# Tuning a minibinder against CO dehydrogenase/acetyl-CoA synthase subunit epsilon

Target, the bacterial CO dehydrogenase/acetyl-CoA synthase complex subunit epsilon: MATETMTHPYYKVNILTGTKAARIITEPAEAAKIIDKAKTPLYVFGPEVIATPVGDKLLINYALEIAKSRDIPICATAHVKRKMLELGEAPDSVYDIIEIVHFLKNKNWTGVRGEGQHDLVLFTGVRCDLAERGLATLKHFAPHLKTFAICRRSHPNADYALPIIAKADRWQEYLAALVSSLDTVTPAA

Starting binder, 86 residues: SYEDEYASYYPTPASRQRLKAWMLNKINRMIAALLEMGDKSPATQQVLKELYEARKEARENLLSYKEVMKLQDKVDELIEDYLENN

Backbone model:
Amino acid sequence: MATETMTHPYYKVNILTGTKAARIITEPAEAAKIIDKAKTPLYVFGPEVIATPVGDKLLINYALEIAKSRDIPICATAHVKRKMLELGEAPDSVYDIIEIVHFLKNKNWTGVRGEGQHDLVLFTGVRCDLAERGLATLKHFAPHLKTFAICRRSHPNADYALPIIAKADRWQEYLAALVSSLDTVTPAA
Amino acid sequence: SYEDEYASYYPTPASRQRLKAWMLNKINRMIAALLEMGDKSPATQQVLKELYEARKEARENLLSYKEVMKLQDKVDELIEDYLENN
């Protein structure tokens, strides 16, 4: 129906994202500002966070630094919880992607910590096709929130997503810069 | 185990068919974007050729999760390189 036409002067095609819907956050500092502005954020860790190397660390190590930077509650699967406990951390909730999406689309849900329904939901480490189904459900049924896929792969159904970052060193650089930007961004209040 | 919990999302033939449909949709959107651009340069034509081959591989086979991820990495690197150089 509508084509994925890219008006970006540099490329003339919406090829960076593989998507027409998600806003692509090419700059880690902009990603940090989006996260910093959330009032009731949530970070969903999928199983791949404990299985994905990023340089000499695991993806979960970067996701934890992002969460800690703003005291973001974490929703994790049971296996991810076990790894978090080994690292001296604890998730705020234990749900799989299907379960957390059900809670998120209910505008009257009181949130993972009772803080009220979340306004920004970050996703890392969820299998792409499952993530896309959950993101599509939230985009259609949860207008009260925005989603941000923190993933090197294409996520067209998110509200915010990253560019395709296929090279391992560039992925590590993006994550490190995002963490660094969160350390230096001053909250607006 | 970690693999056991994650595998609970993969076990059915329907799950593999959904992964196939997802990968085909991704490749088709990339092809459509390049065609809409209308650029006939050799670089764009080469990327289109490689995307058509990737689509054929995904369409004609029921790839495993690992095989789909490998194909996705190949296509992603192709697009990333294209955008860097063009």

The site includes the target's mixed-charge stretch from Arg127 to Arg133, its Arg152 and Arg153, and its loop from Ile164 to Lys167 with nearby Arg170. The binder faces these with helices 1, 2 and 4.

All structures and outcomes here are computed, with no experimental confirmation. Each variant mutates the incumbent, the best binder so far, and is compared with it.

## 1. Asn25 to Arg

Q: Is the Asn25 to Arg variant predicted to bind more tightly than the starting design?

A: Yes, and it becomes the incumbent. On helix 2, Asn25 has no stable target contact, whereas Arg25 forms a salt bridge with target Glu132. The binder shifts, and its Arg29 also reaches Glu132, while helix 1 loses some contacts. Pairing long, positive side chains with this carboxylate plausibly explains the gain.

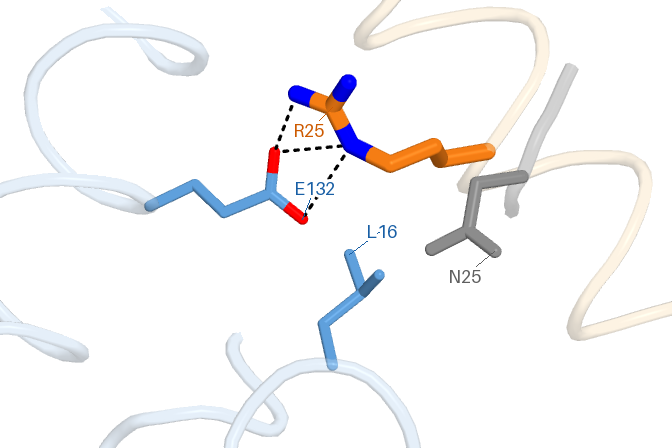
Asn25 to Arg near target Leu16 and Glu132, with the old side chain gray, the new one orange and target residues blue. The close-ups each come from a single predicted structure, whose polar contacts are dashed; the text goes by what most predictions agree on, which may be fewer bonds.

## 2. Arg29 to Pro

Q: Would Arg29 to Pro make predicted binding worse or better?

A: Worse. Arg29 pairs with target Glu132 and rests against target Pro156; proline only grazes target Thr5. The binder moves, and its Arg25 loses Glu132 too. Proline, lacking a backbone amide hydrogen, may also distort helix 2.

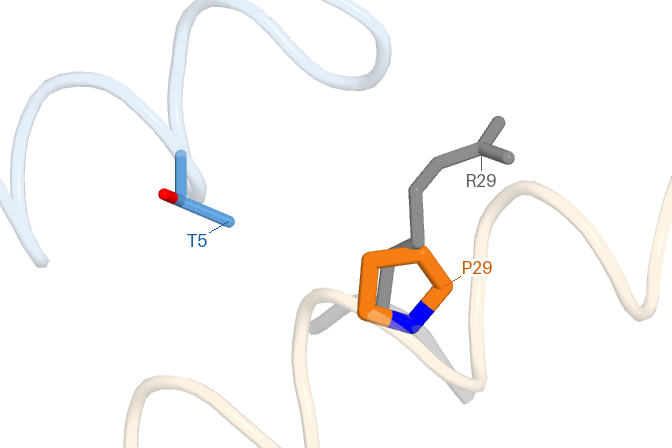
Arg29 to Pro near target Thr5, with the old binder laid onto the new pose.

## 3. Lys26 to Leu

Q: Does Lys26 to Leu tend to improve or spoil modelled binding?

A: It tends to spoil it. Either side chain on helix 2 merely brushes target Ser154, so direct contacts explain little. However, binder Arg25 and Arg29 both lose their salt bridges to target Glu132, suggesting an indirect cost.

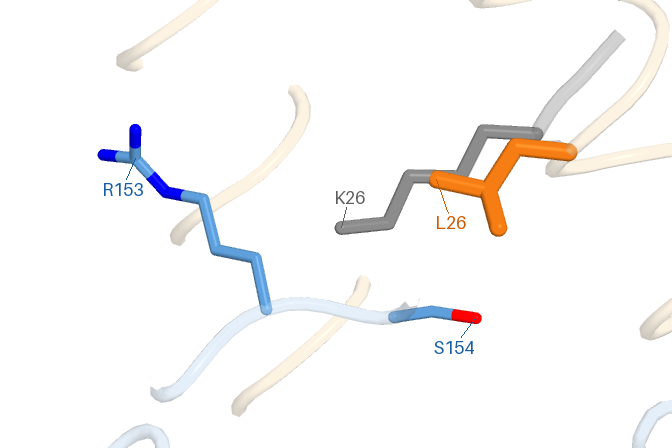
Lys26 to Leu beside target Arg153 and Ser154.

## 4. Leu83 to Phe

Q: Does Leu83 to Phe give better predicted affinity than the incumbent has?

A: No, about equal affinity, so leucine stays. In the incumbent, Leu83 sits near the end of helix 4 without a lasting target contact. The pose changes, but the larger ring only skims target His8, apparently burying too little surface to matter.

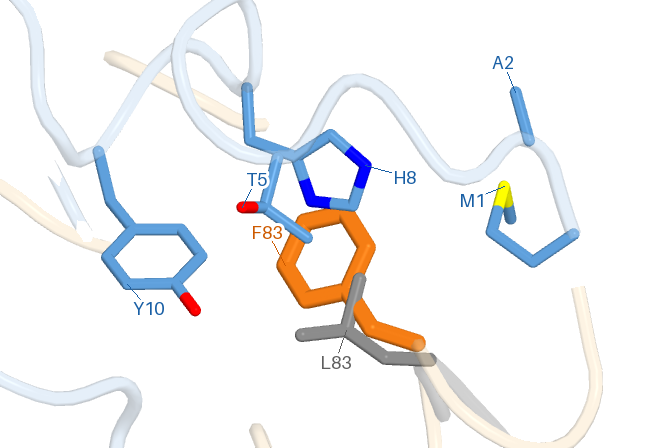
Leu83 to Phe near target Thr5, His8 and Tyr10.

## 5. Arg29 to Ser

Q: Predicted gain, loss or no change from Arg29 to Ser?

A: Loss. The short serine gives up arginine's contacts with target Glu132 and Pro156. As the binder shifts, its Arg25 and Asp76 lose salt bridges to target Glu132 and Arg153, respectively. Since serine and proline both fare worse, the missing arginine is the likely common cause.

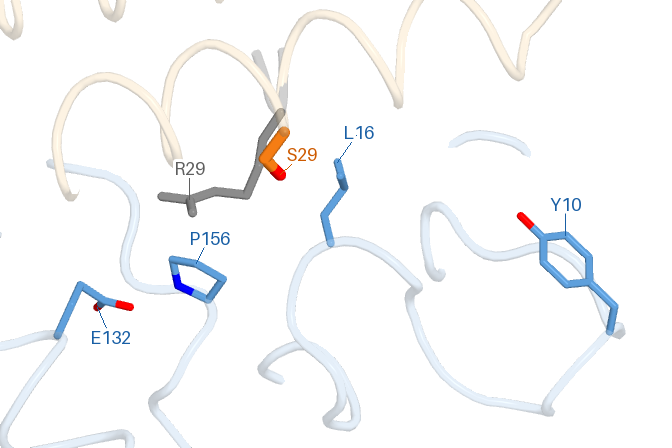
Arg29 to Ser with target Tyr10, Leu16, Glu132 and Pro156.

## 6. Glu80 to Gln and Glu84 to Asp

Q: With Glu80 to Gln and Glu84 to Asp, is the binder expected to hold the target more tightly?

A: No, predicted binding is essentially unchanged, and the pair is set aside. Both helix 4 positions lose salt bridges to target Lys167. Yet Gln80 retains hydrogen bonds to the backbone of target Ala166 and Lys167, and Asp84 still pairs with target Arg170. These surviving contacts may be enough.

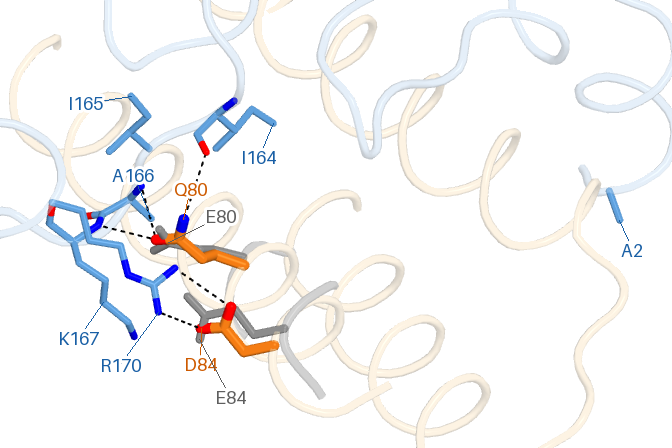
Glu80 to Gln and Glu84 to Asp beside target Ala166, Lys167 and Arg170.

## 7. Glu80 to Arg

Q: Would Glu80 to Arg leave computed binding better or worse?

A: Far worse. Glu80 nestles against the target loop, accepting backbone hydrogen bonds from Ala166 and Lys167 and pairing with the Lys167 side chain. The arginine variant cannot be placed reliably on the target, so its contacts are unknown. Presumably it forfeits those bonds and is repelled by target Lys167 and Arg170.

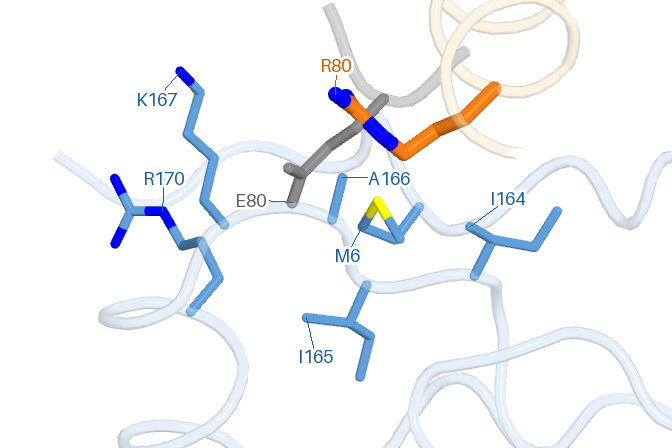
Glu80 to Arg with target Ile165, Ala166, Lys167 and Arg170.

## 8. Gln72 to Met

Q: Is Gln72 to Met predicted to improve or spoil binding?

A: To improve it, and Met72 is carried forward. Both residues lie against target Arg153 from helix 4, but nonpolar methionine may better suit that arginine's hydrocarbon stem. A change of pose could also contribute: binder Arg18 gains a salt bridge to target Asp129, although binder Arg29 loses its bridge to target Glu132.

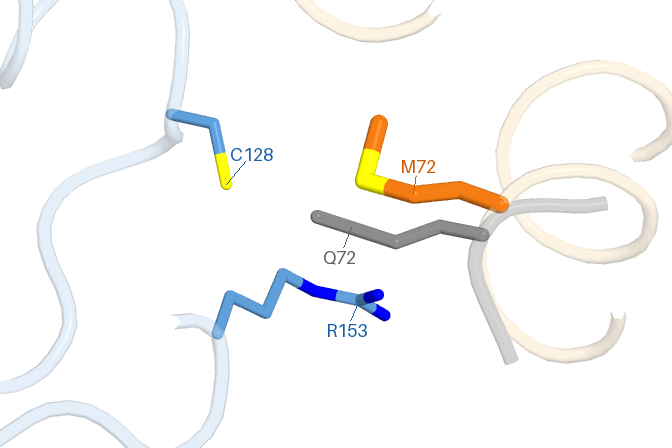
Gln72 to Met beside target Cys128 and Arg153.

## 9. Tyr82 to Thr

Q: Does Tyr82 to Thr raise predicted affinity above the incumbent's?

A: No, it is about equal, and tyrosine remains. On helix 4, Tyr82 only grazes target His8, and threonine finds no regular partner. The binder resettles, its Arg29 regaining target Glu132 while its Arg18 releases target Asp129, changes that may offset each other.

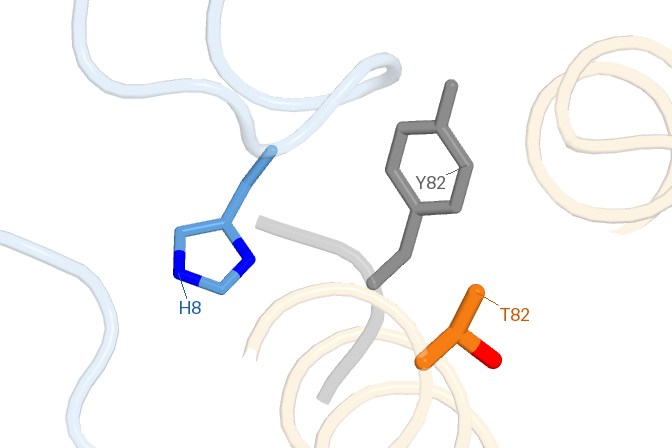
Tyr82 to Thr near target His8.

## 10. Lys26 to Thr and Leu83 to Asn

Q: Gain, loss or no change in modelled binding from Lys26 to Thr with Leu83 to Asn?

A: Gain, and both enter the incumbent. Lys26 touches target Tyr10 and hydrogen-bonds to the backbone of target Arg153, while Leu83 now lies against target His8 and Tyr11. Their replacements only brush target Glu132 and Met6, respectively. The binder shifts, bringing its Glu5 to target Thr77 and its Tyr6 to target Pro47. Smaller side chains may permit a better overall fit, but neither mutation can be credited alone.

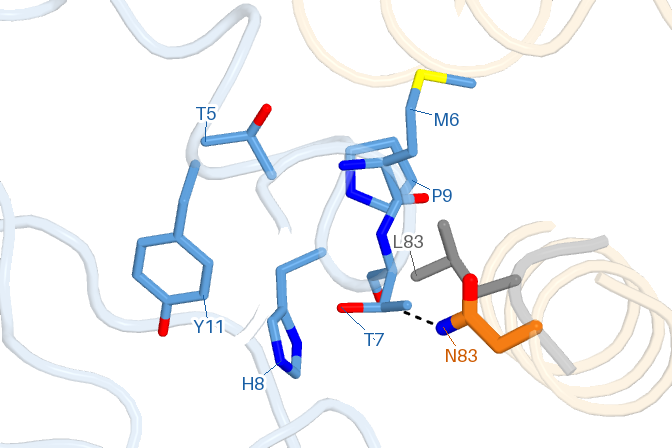
Leu83 to Asn near target Thr5, Met6, His8 and Tyr11.

## 11. Glu84 to Asp

Q: Is the variant with Glu84 to Asp alone predicted to bind more tightly than the incumbent?

A: No, there is essentially no change, so the incumbent stands. Either acid forms a salt bridge with target Arg170, suggesting that side-chain length matters little here. Elsewhere, binder Glu80 gains contact with Arg170, while binder Glu36 loses target Lys12.

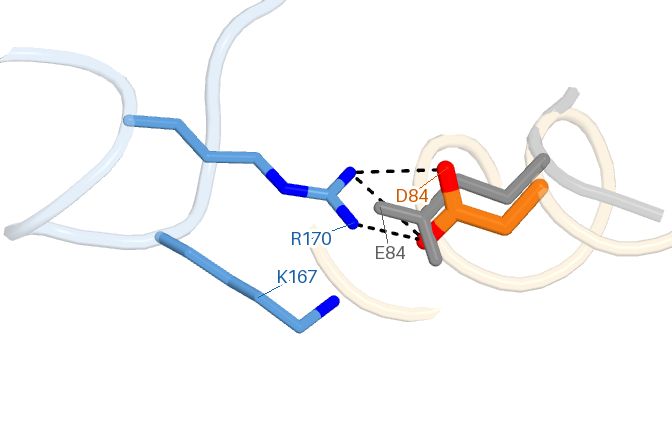
Glu84 to Asp beside target Lys167 and Arg170.

## 12. Lys70 to Glu

Q: Would Lys70 to Glu make expected binding worse or better?

A: Neither, and lysine stays. Although position 70 is on helix 4, neither side chain consistently contacts the target. That probably explains why reversing the charge is tolerated, despite some rearranged packing at binder Arg29 and Ile79.

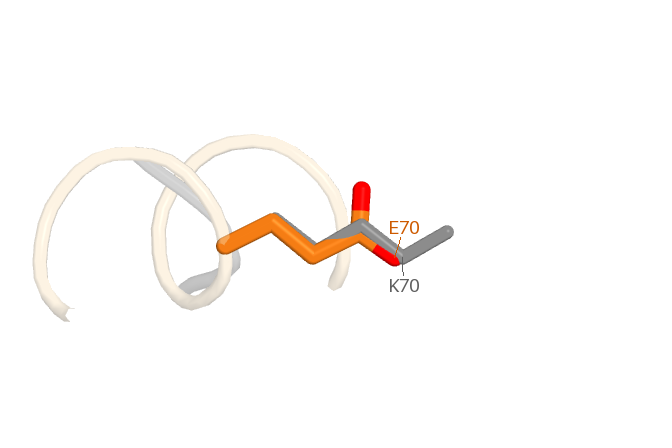
Lys70 to Glu, with no target residue close enough to be drawn.

## 13. Glu77 to Tyr

Q: Does Glu77 to Tyr tend to help or harm predicted binding?

A: It seems to do neither and is not kept. Glu77, on helix 4, scarcely reaches target Ala166. Tyrosine leans against target Lys167, but binder Glu80 loses its salt bridge to that lysine. The new packing may simply balance the lost charge pair.

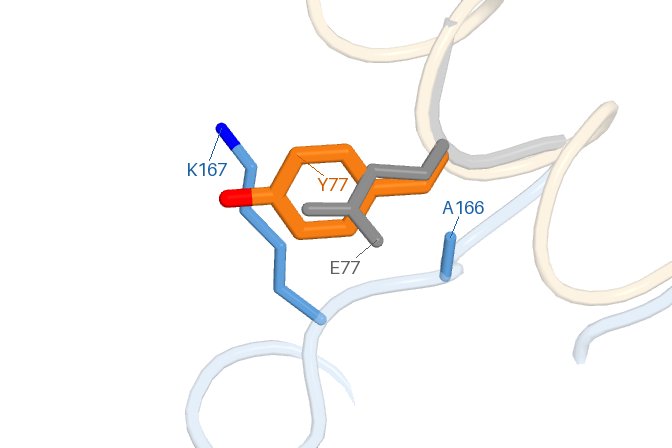
Glu77 to Tyr beside target Ala166 and Lys167.

## 14. Met23 to Gln and Glu84 to Asp

Q: Do Met23 to Gln and Glu84 to Asp together give better computed affinity?

A: Yes, and both are carried forward. Asp84 preserves the bridge to target Arg170, while neither methionine nor glutamine at position 23, on helix 2, holds a target contact. Because Asp84 alone is neutral in variant 11, the gain appears to need Gln23, though local contacts do not explain why.

Helix 1 changes partners, losing contacts with target Thr77 and Pro47. Binder Tyr2 and Glu3 now engage target Arg127, and binder Tyr6 hydrogen-bonds to target Asp129.

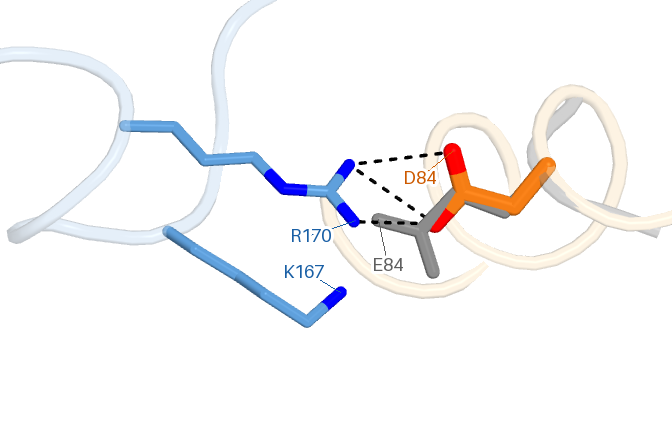
Glu84 to Asp in the paired variant, with target Lys167 and Arg170.

## 15. Glu5 to Trp and Tyr6 to Phe

Q: Predicted gain, loss or no change from Glu5 to Trp with Tyr6 to Phe?

A: Loss. On helix 1, Glu5 lightly touches target Thr77, His79 and Asp96, and tryptophan only skims target Leu130. Tyr6 fits against target Arg127, Asp129 and Leu130, hydrogen-bonding to Asp129; phenylalanine keeps none of this. Binder Glu3 also loses its bridge to target Arg127. The missing hydroxyl is a plausible cause, but the bulky tryptophan could contribute.

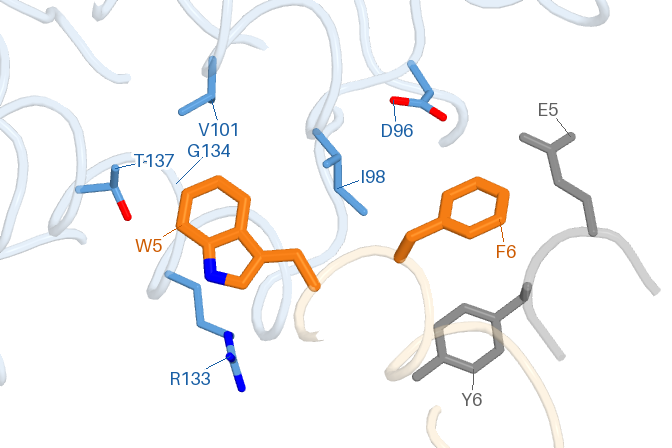
Glu5 to Trp and Tyr6 to Phe near target Asp96, Ile98 and Arg133, with the old binder laid onto the new pose.

## 16. Trp22 to Tyr

Q: Is the Trp22 to Tyr variant predicted to bind more tightly than the incumbent?

A: No, predicted binding is weaker. Both rings reach from helix 2 to cover target Cys128, Asp129 and Glu132, but only tryptophan hydrogen-bonds to Glu132. Binder Tyr2 and Glu3 also lose hold of target Arg127. The indole probably places its hydrogen-bond donor where tyrosine cannot.

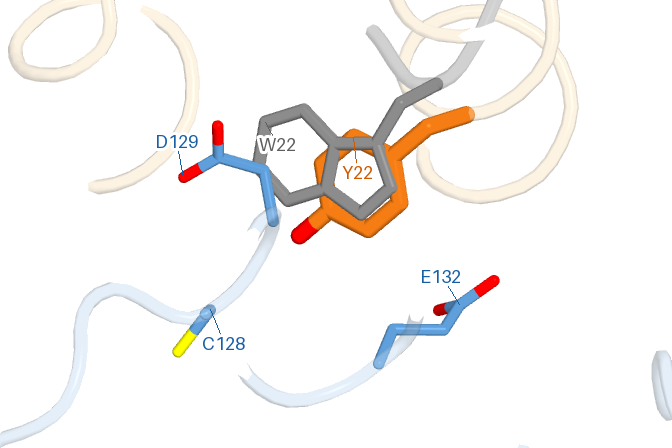
Trp22 to Tyr against target Cys128, Asp129 and Glu132.

## The resulting design

Variant 14 is the best overall, with far better predicted binding than the start. It carries Met23 to Gln, Asn25 to Arg, Lys26 to Thr, Gln72 to Met, Leu83 to Asn and Glu84 to Asp.

Final sequence: SYEDEYASYYPTPASRQRLKAWQLRTINRMIAALLEMGDKSPATQQVLKELYEARKEARENLLSYKEVMKLMDKVDELIEDYNDNN

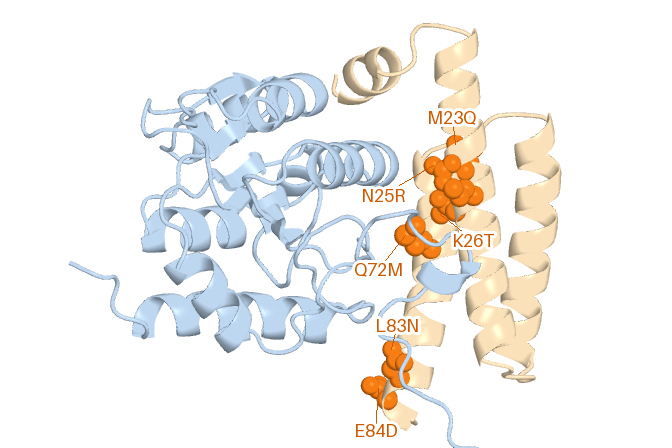
The whole final complex, with the target pale blue, the binder pale orange and side chains that differ from the start as orange spheres.

## What this target wants from a binder

On helix 2, the predictions favor arginines at binder positions 25 and 29 facing target Glu132, with Trp22 supplying both packing and a hydrogen bond.

On helix 4, they favor acids facing the target's basic residues: binder Asp73 meets Arg152 and Arg153, binder Asp76 meets Arg153, and binder Glu80, Asp81 and Asp84 gather around Lys167 and Arg170. Position 80 appears to need a hydrogen-bond acceptor, position 84 takes either acid, and position 72 prefers methionine to glutamine.

On helix 1, the favored design sets Tyr2, Glu3 and Tyr6 against the target's Arg127 to Leu130 stretch. Elsewhere on the binder, polar Gln23, Thr26 and Asn83 are supported only as parts of paired mutations.

The predictions argue most strongly against arginine at binder position 80. They also disfavor proline or serine at 29, leucine at 26, tyrosine at 22, and Trp5 combined with Phe6.